Interviewer: The target is the CRISPR-associated endoribonuclease Cas2 from Ferrovum: MRLWMICYDITDDHARREMEKLLYGFGEKVNFTVFECTLQARQFDALWQRMVALINEGSDSLRAYPLCTWCEERVAFEGRGRRPGLPIDWII

The starting design is an 89-residue minibinder: SSREKIKKKASEIIEPYVKAGLGSEGFPSEEEQIKKHKETLEILKKYKKENGIEEISEKEIKEIASEELREIMRIYLPKYFNKDYKKYQ

The two are predicted to dock like this:
């Protein structure tokens, strides 16, 4: 499980509403165009593919930031392992 | 309050770090985030001791630091990346 902050910038109103509907299935809206989602790696991969399908690359952007300090604190209470570094960001 | 003092100190440490990570320096790796988190906790523990803040546990300091990171990220993400941000202010 890892906390993801997802921020989008979508021009088309319909696509934007579909993105919000999708993201509400996985997490919470925490600010204007920002969601927090706590996801397993497989869940994030599936969510990412669905989000990308809503993006018009010519006008829109999508970013996902893993916040490992959230996850690592919880993992540190149960275990001692470090995870390898993940991609710094996921940007279209 | 004592919690508010710790929160303010945490914000002073974390906010520049988040701005740098969202800016041109690139978002920090997991290892860099862990290192920064540990450094932040040590500073906050020292601050607690120096100010005689006994009612805030070290577990609570970790929670406050984590909450401040999330809050600062929530605030700055749209500012950096959403072209319509000012329209929705």
């Amino acid at each position: 499980m890892r906390l993801w902050m997802i921020c989008y910038d979508i021009t088309d109103d319909h696509a934007r509403r579909e993105m919000e509907k999708l993201l509400y299935g996985f997490g919470e809206k925490v600010n204007f165009t920002v969601f927090e989602c706590t996801l397993q790696a497989r869940q994030f991969d599936a969510l990412w593919q669905r989000m990308v399908a809503l993006i018009n690359e010519g006008s829109d952007s999508l970013r996902a930031y893993p916040l490992c300090t959230w996850c690592e604190e919880r993992v540190a209470f149960e275990g001692r392992g470090r995870r390898p570094g993940l991609p710094i960001d996921w940007i279209i | 309050s004592s919690r508010e003092k710790i929160k303010k100190k945490a914000s002073e440490i974390i906010e520049p770090y988040v701005k740098a990570g969202l800016g041109s320096e690139g978002f920090p790796s997991e290892e860099e985030q862990i290192k920064k988190h540990k450094e932040t906790l040590e500073i906050l523990k020292k601050y607690k001791k120096e100010n005689g803040i006994e009612e805030i546990s070290e577990k609570e300091i970790k929670e406050i630091a984590s909450e401040e990171l999330r809050e600062i990220m929530r605030i700055y993400l749209p500012k950096y990346f959403n072209k319509d941000y000012k329209k929705y202010q």

What does the site look like?

Designer: Target strands supply hydrophobic Met5, Val34 and Tyr65 alongside charged Arg2, Asp9 and Glu36. The binder's third helix lies across them, helped by neighbouring loops and helices. Every structure and outcome here is computed, not measured. Each round is compared with the reference, the best design so far.

Interviewer: What does p.Phe81Trp do in the binder's third helix?

Designer: It gives a predicted loss. Phe81 packs against target Arg63 and Tyr65. Tryptophan keeps the Arg63 contact and hydrogen-bonds to Tyr65 instead, but its larger ring may fit less well.

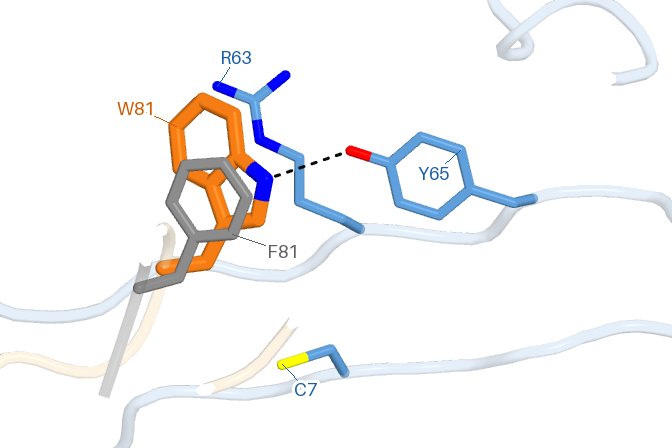
The p.Phe81Trp substitution near target Arg63 and Tyr65, with the old side chain gray, the new one orange and target residues blue. Dashes in these pictures mark polar contacts in a single prediction; the discussion ignores those that don't recur across predictions.

Interviewer: And p.Phe81Pro?

Designer: That is predicted to be very harmful, with no reliable placement of the binder. Proline removes the aromatic ring and probably disturbs the helix.

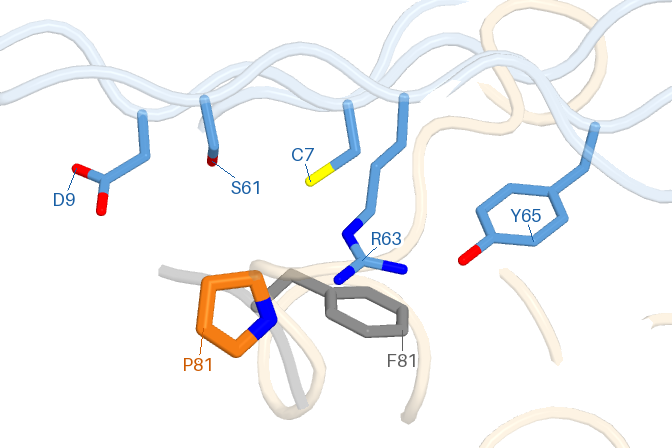
The p.Phe81Pro variant overlaid on the reference pose, near target Arg63 and Tyr65.

Interviewer: How about p.Phe27Tyr with p.His37Asn?

Designer: The pair badly underperforms in silico. Binder Phe27, in a loop, rests on target Tyr65 and Ile88, while His37 in the second helix has no stable target contact. The variant's pose is uncertain, and neither substitution can be singled out.

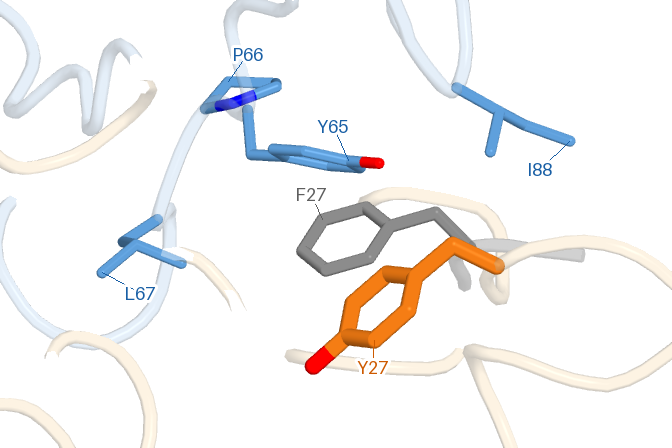
The p.Phe27Tyr substitution overlaid on the reference pose, near target Tyr65, Pro66 and Ile88.

Interviewer: What happens with p.Phe81Arg?

Designer: A large predicted loss, again without a dependable pose. A flexible cation is presumably a poor replacement for a ring lying against the target's own positively charged Arg63.

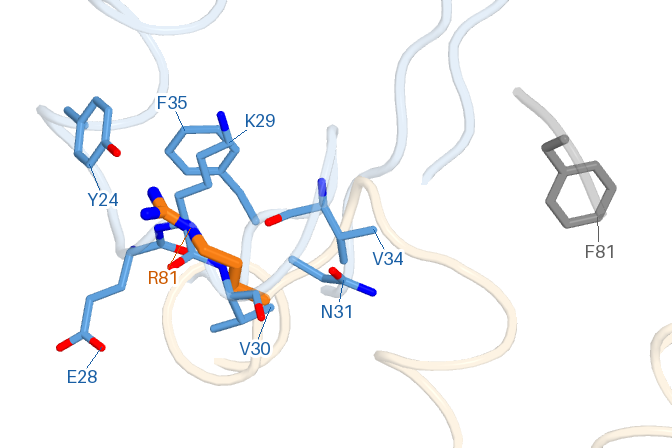
The p.Phe81Arg variant overlaid on the reference pose, with target Val30, Asn31 and Val34.

Interviewer: And p.Arg74Ala, in the same helix?

Designer: It is predicted to boost binding greatly, and becomes the reference. Arginine packs against target Met5 and Val30 and forms a salt bridge with Glu36. Alanine keeps only Val30 and the backbone hydrogen bond to Asn31, while binder Phe27 and Gln33 both gain contact with target Leu67. I infer that a small side chain lets the binder settle better, outweighing the lost salt bridge.

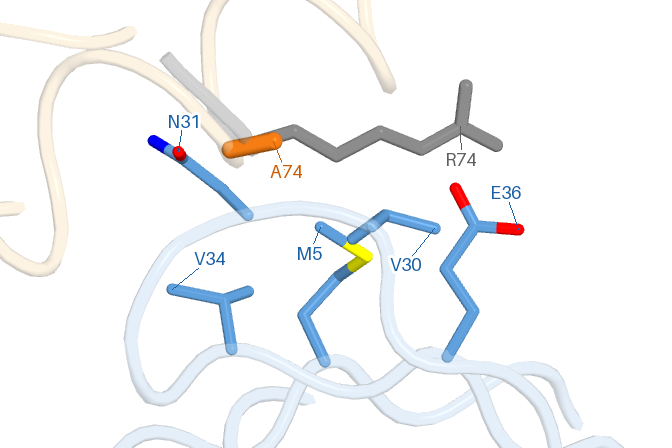
The p.Arg74Ala substitution near target Met5, Val30, Asn31 and Glu36.

Interviewer: What about p.Phe27Glu with p.Arg70His?

Designer: By the model, that design is far less likely to bind, and its placement is unresolved. Phe27 now covers target Tyr65, Pro66 and Leu67, a surface probably unsuited to glutamate. Arg70, in the third helix, touches target Leu3 and pairs with Glu36, which shorter, mostly neutral histidine may not manage. Either could be responsible.

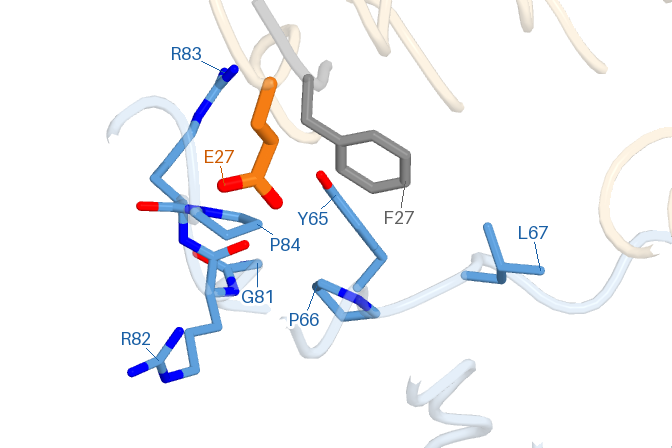
The p.Phe27Glu substitution overlaid on the reference pose, near target Tyr65, Pro66 and Leu67.

Interviewer: And p.Arg70Phe with p.Ala74Glu?

Designer: Together they are predicted to diminish binding sharply. No trustworthy pose emerges. Phenylalanine cannot form the salt bridge to target Glu36, and the new glutamate brings bulk and like charge nearby, though their effects can't be separated.

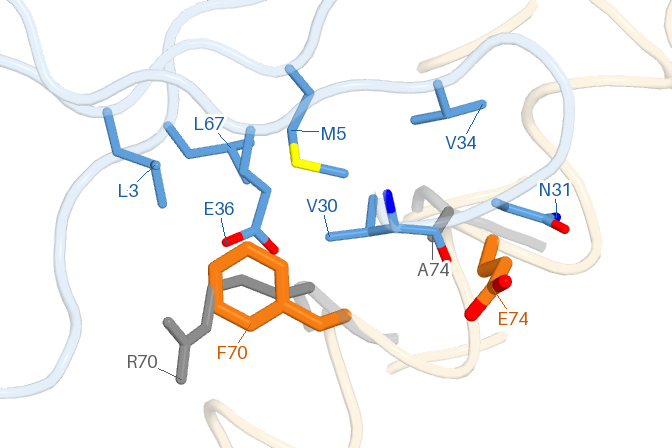
The p.Arg70Phe and p.Ala74Glu substitutions overlaid on the reference pose, near target Leu3, Val30 and Glu36.

Interviewer: How does p.Glu30Ser with p.Leu77Asp fare?

Designer: It is a large predicted loss, leaving the pose in doubt. Glu30, in the binder's second helix, forms a salt bridge with target Arg2. Leu77, in the third, nestles among target Met5, Cys7, Val34 and Tyr65, where burying a charge would probably be costly.

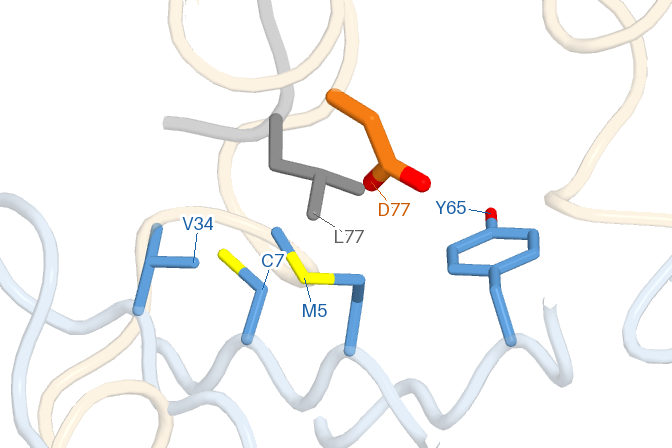
The p.Leu77Asp substitution overlaid on the reference pose, among target Met5, Cys7, Val34 and Tyr65.

Interviewer: What does p.Glu30Ser do alone?

Designer: It is predicted to be harmful, though less so than the pair. Serine touches target Phe77 but gives up the Arg2 salt bridge. Binder Phe27 also loses target Pro66 and Leu67, and Gln33 loses Leu67. The bridge may hold this region in place, and the milder result suggests that Asp77 does damage of its own.

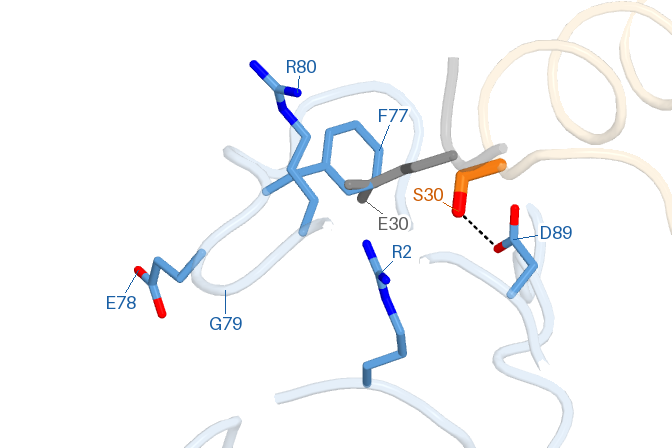
The p.Glu30Ser substitution near target Arg2 and Phe77.

Interviewer: And p.Ala74Tyr?

Designer: It underperforms heavily in silico. Tyrosine keeps the Val30 and Asn31 contacts, adds target Met5 and hydrogen-bonds to Glu36, but binder Gln33 leaves target Leu67. As with arginine, bulk here may keep the rest of the binder from settling, despite the extra local contacts.

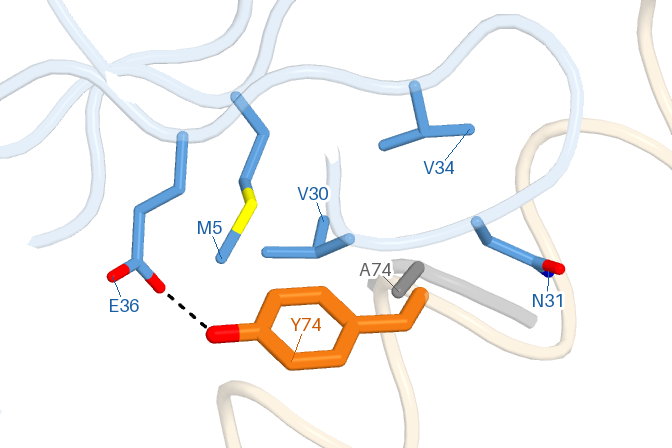
The p.Ala74Tyr substitution near target Met5, Val30 and Glu36.

Interviewer: What does p.Phe81Trp do now that Ala74 is present?

Designer: The model again makes it less likely to bind. This time tryptophan retains packing on both target Arg63 and Tyr65 and adds a hydrogen bond to Tyr65. The contacts don't explain the loss, so ring size remains only a guess.

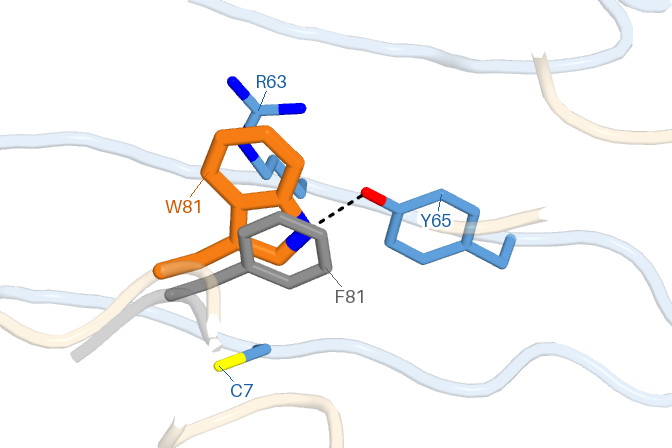
The p.Phe81Trp substitution near target Cys7, Arg63 and Tyr65.

Interviewer: How about p.Phe27Arg with p.Asn82Phe?

Designer: That combination is predicted to be very harmful. Asn82, in the loop after the third helix, hydrogen-bonds to target Thr33 and the Tyr8 backbone. Phenylalanine packs on Asp9, Phe32 and Thr33 but makes neither bond. Arg27 abandons the Tyr65 patch for a salt bridge with target Asp89. The binder shifts toward target Trp90 and Ile91, losing its Leu22 contact with Tyr65 and its Glu30 bridge to Arg2. Either substitution could drive that.

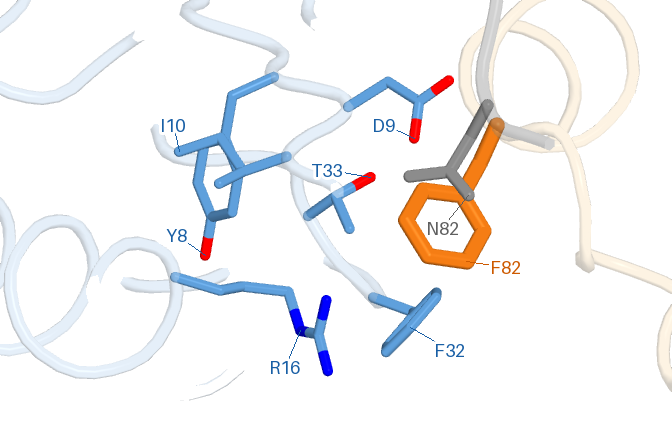
The p.Asn82Phe substitution near target Tyr8, Asp9, Phe32 and Thr33.

Interviewer: And p.Phe27Tyr with p.Lys59Gln?

Designer: The pair gives a predicted gain and is carried forward as the reference. Tyrosine keeps target Tyr65 and Pro66, trades Leu67 for Asp89, and hydrogen-bonds to the Pro66 backbone. Binder His37 gains target Thr69, while Leu77 loses Met5. Position 59, in the third helix, has no lasting target contact either way. The hydroxyl is a plausible contributor, but it isn't isolated, and Tyr27 also appears in the earlier predicted loss, alongside Asn37 and Arg74.

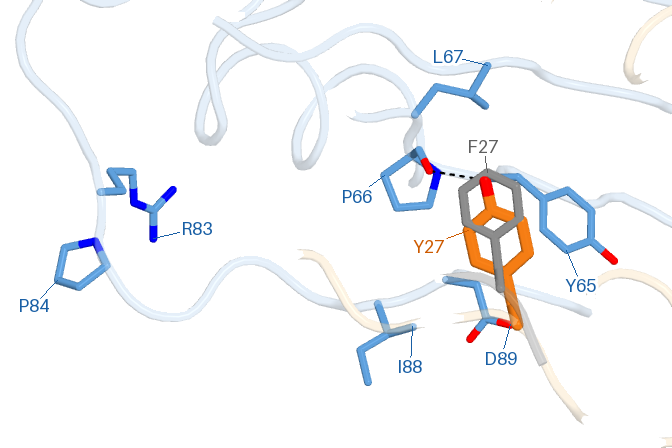
The p.Phe27Tyr substitution near target Tyr65, Pro66 and Asp89.

Interviewer: What about p.Leu41Trp with p.Leu69Val?

Designer: They are predicted to be harmless but no help, so the reference stays. In the second helix, Trp41 reaches target Trp70, where leucine makes no consistent contact. In the third, the shorter Val69 only grazes target Leu67, which leucine packs against. Binder His37 also loses target Thr69. The effects may cancel.

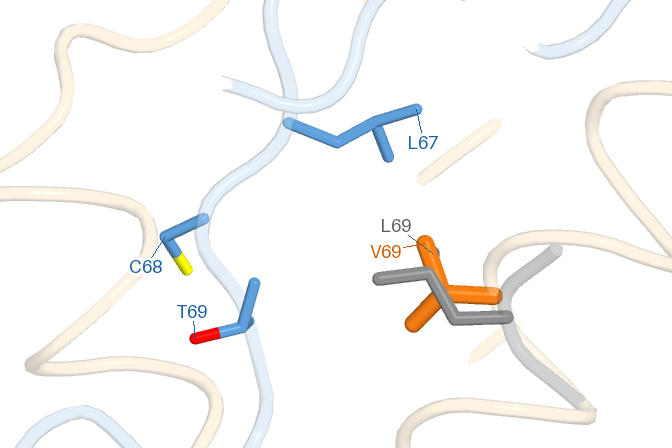
The p.Leu69Val substitution near target Leu67, Cys68 and Thr69.

Interviewer: And p.Ala74Phe with p.Asn82Met?

Designer: A large predicted loss follows. Phe74 adds packing on target Met5, Val30 and Asn31, while Met82 touches Asp9, Phe32 and Thr33 without asparagine's hydrogen bonds. Binder Arg70 and Leu77 gain target Met5, but Tyr27 loses Asp89, His37 loses Thr69 and Leu77 loses Cys7. Crowding at 74 and missing bonds at 82 are both plausible causes.

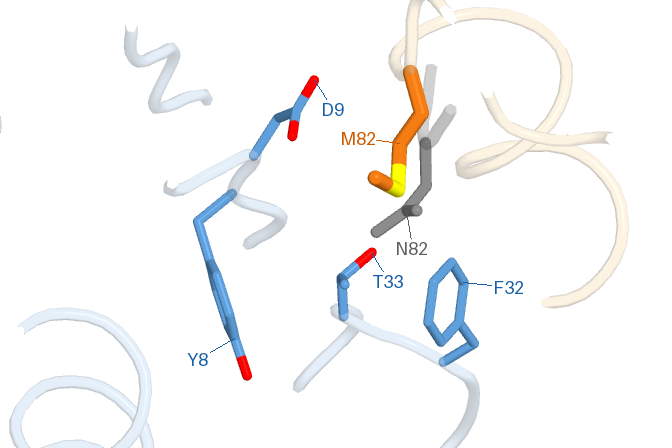
The p.Asn82Met substitution near target Tyr8, Asp9 and Thr33, with the old binder overlaid on the new pose.

Interviewer: What does p.Leu77Thr do?

Designer: It is predicted to diminish binding severely, and the binder finds no convincing position. Leucine fills the space between target Cys7, Val34 and Tyr65. Threonine is shorter, polar and less suited to helices. Like the aspartate result, this suggests the spot needs a hydrophobic side chain.

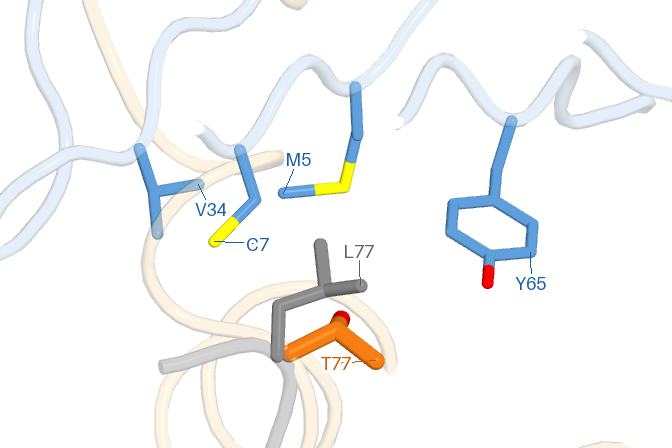
The p.Leu77Thr variant overlaid on the reference pose, near target Cys7, Val34 and Tyr65.

Interviewer: Which design comes out best overall?

Designer: The one carrying p.Phe27Tyr, p.Lys59Gln and p.Arg74Ala. It far outperforms the start in silico, with a confidently predicted interface: SSREKIKKKASEIIEPYVKAGLGSEGYPSEEEQIKKHKETLEILKKYKKENGIEEISEQEIKEIASEELREIMAIYLPKYFNKDYKKYQ

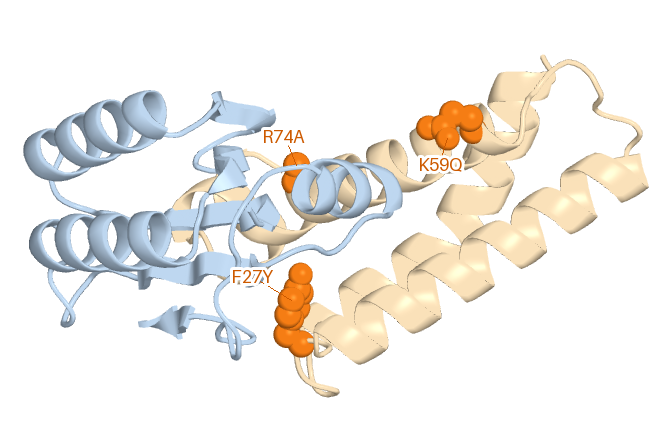
The final complex, with the target pale blue, the binder pale orange and the side chains that differ from the start as orange spheres.

Interviewer: So what does this target want from a binder?

Designer: The predictions favor a hydrophobic core over the target's strands, with binder Leu77 against Val34 and Tyr65, Phe81 against Arg63 and Tyr65, and Met73 alongside. They favor small alanine at 74, and Glu30 paired with target Arg2. With evidence only from paired substitutions, they also favor an aromatic ring at 27, Arg70 beside target Glu36, and Asn82 bonding to target Tyr8 and Thr33. They argue against bulk at 74, polar residues at 77, and tryptophan, proline or arginine at 81. Extra contacts at one position are no guarantee of a predicted gain.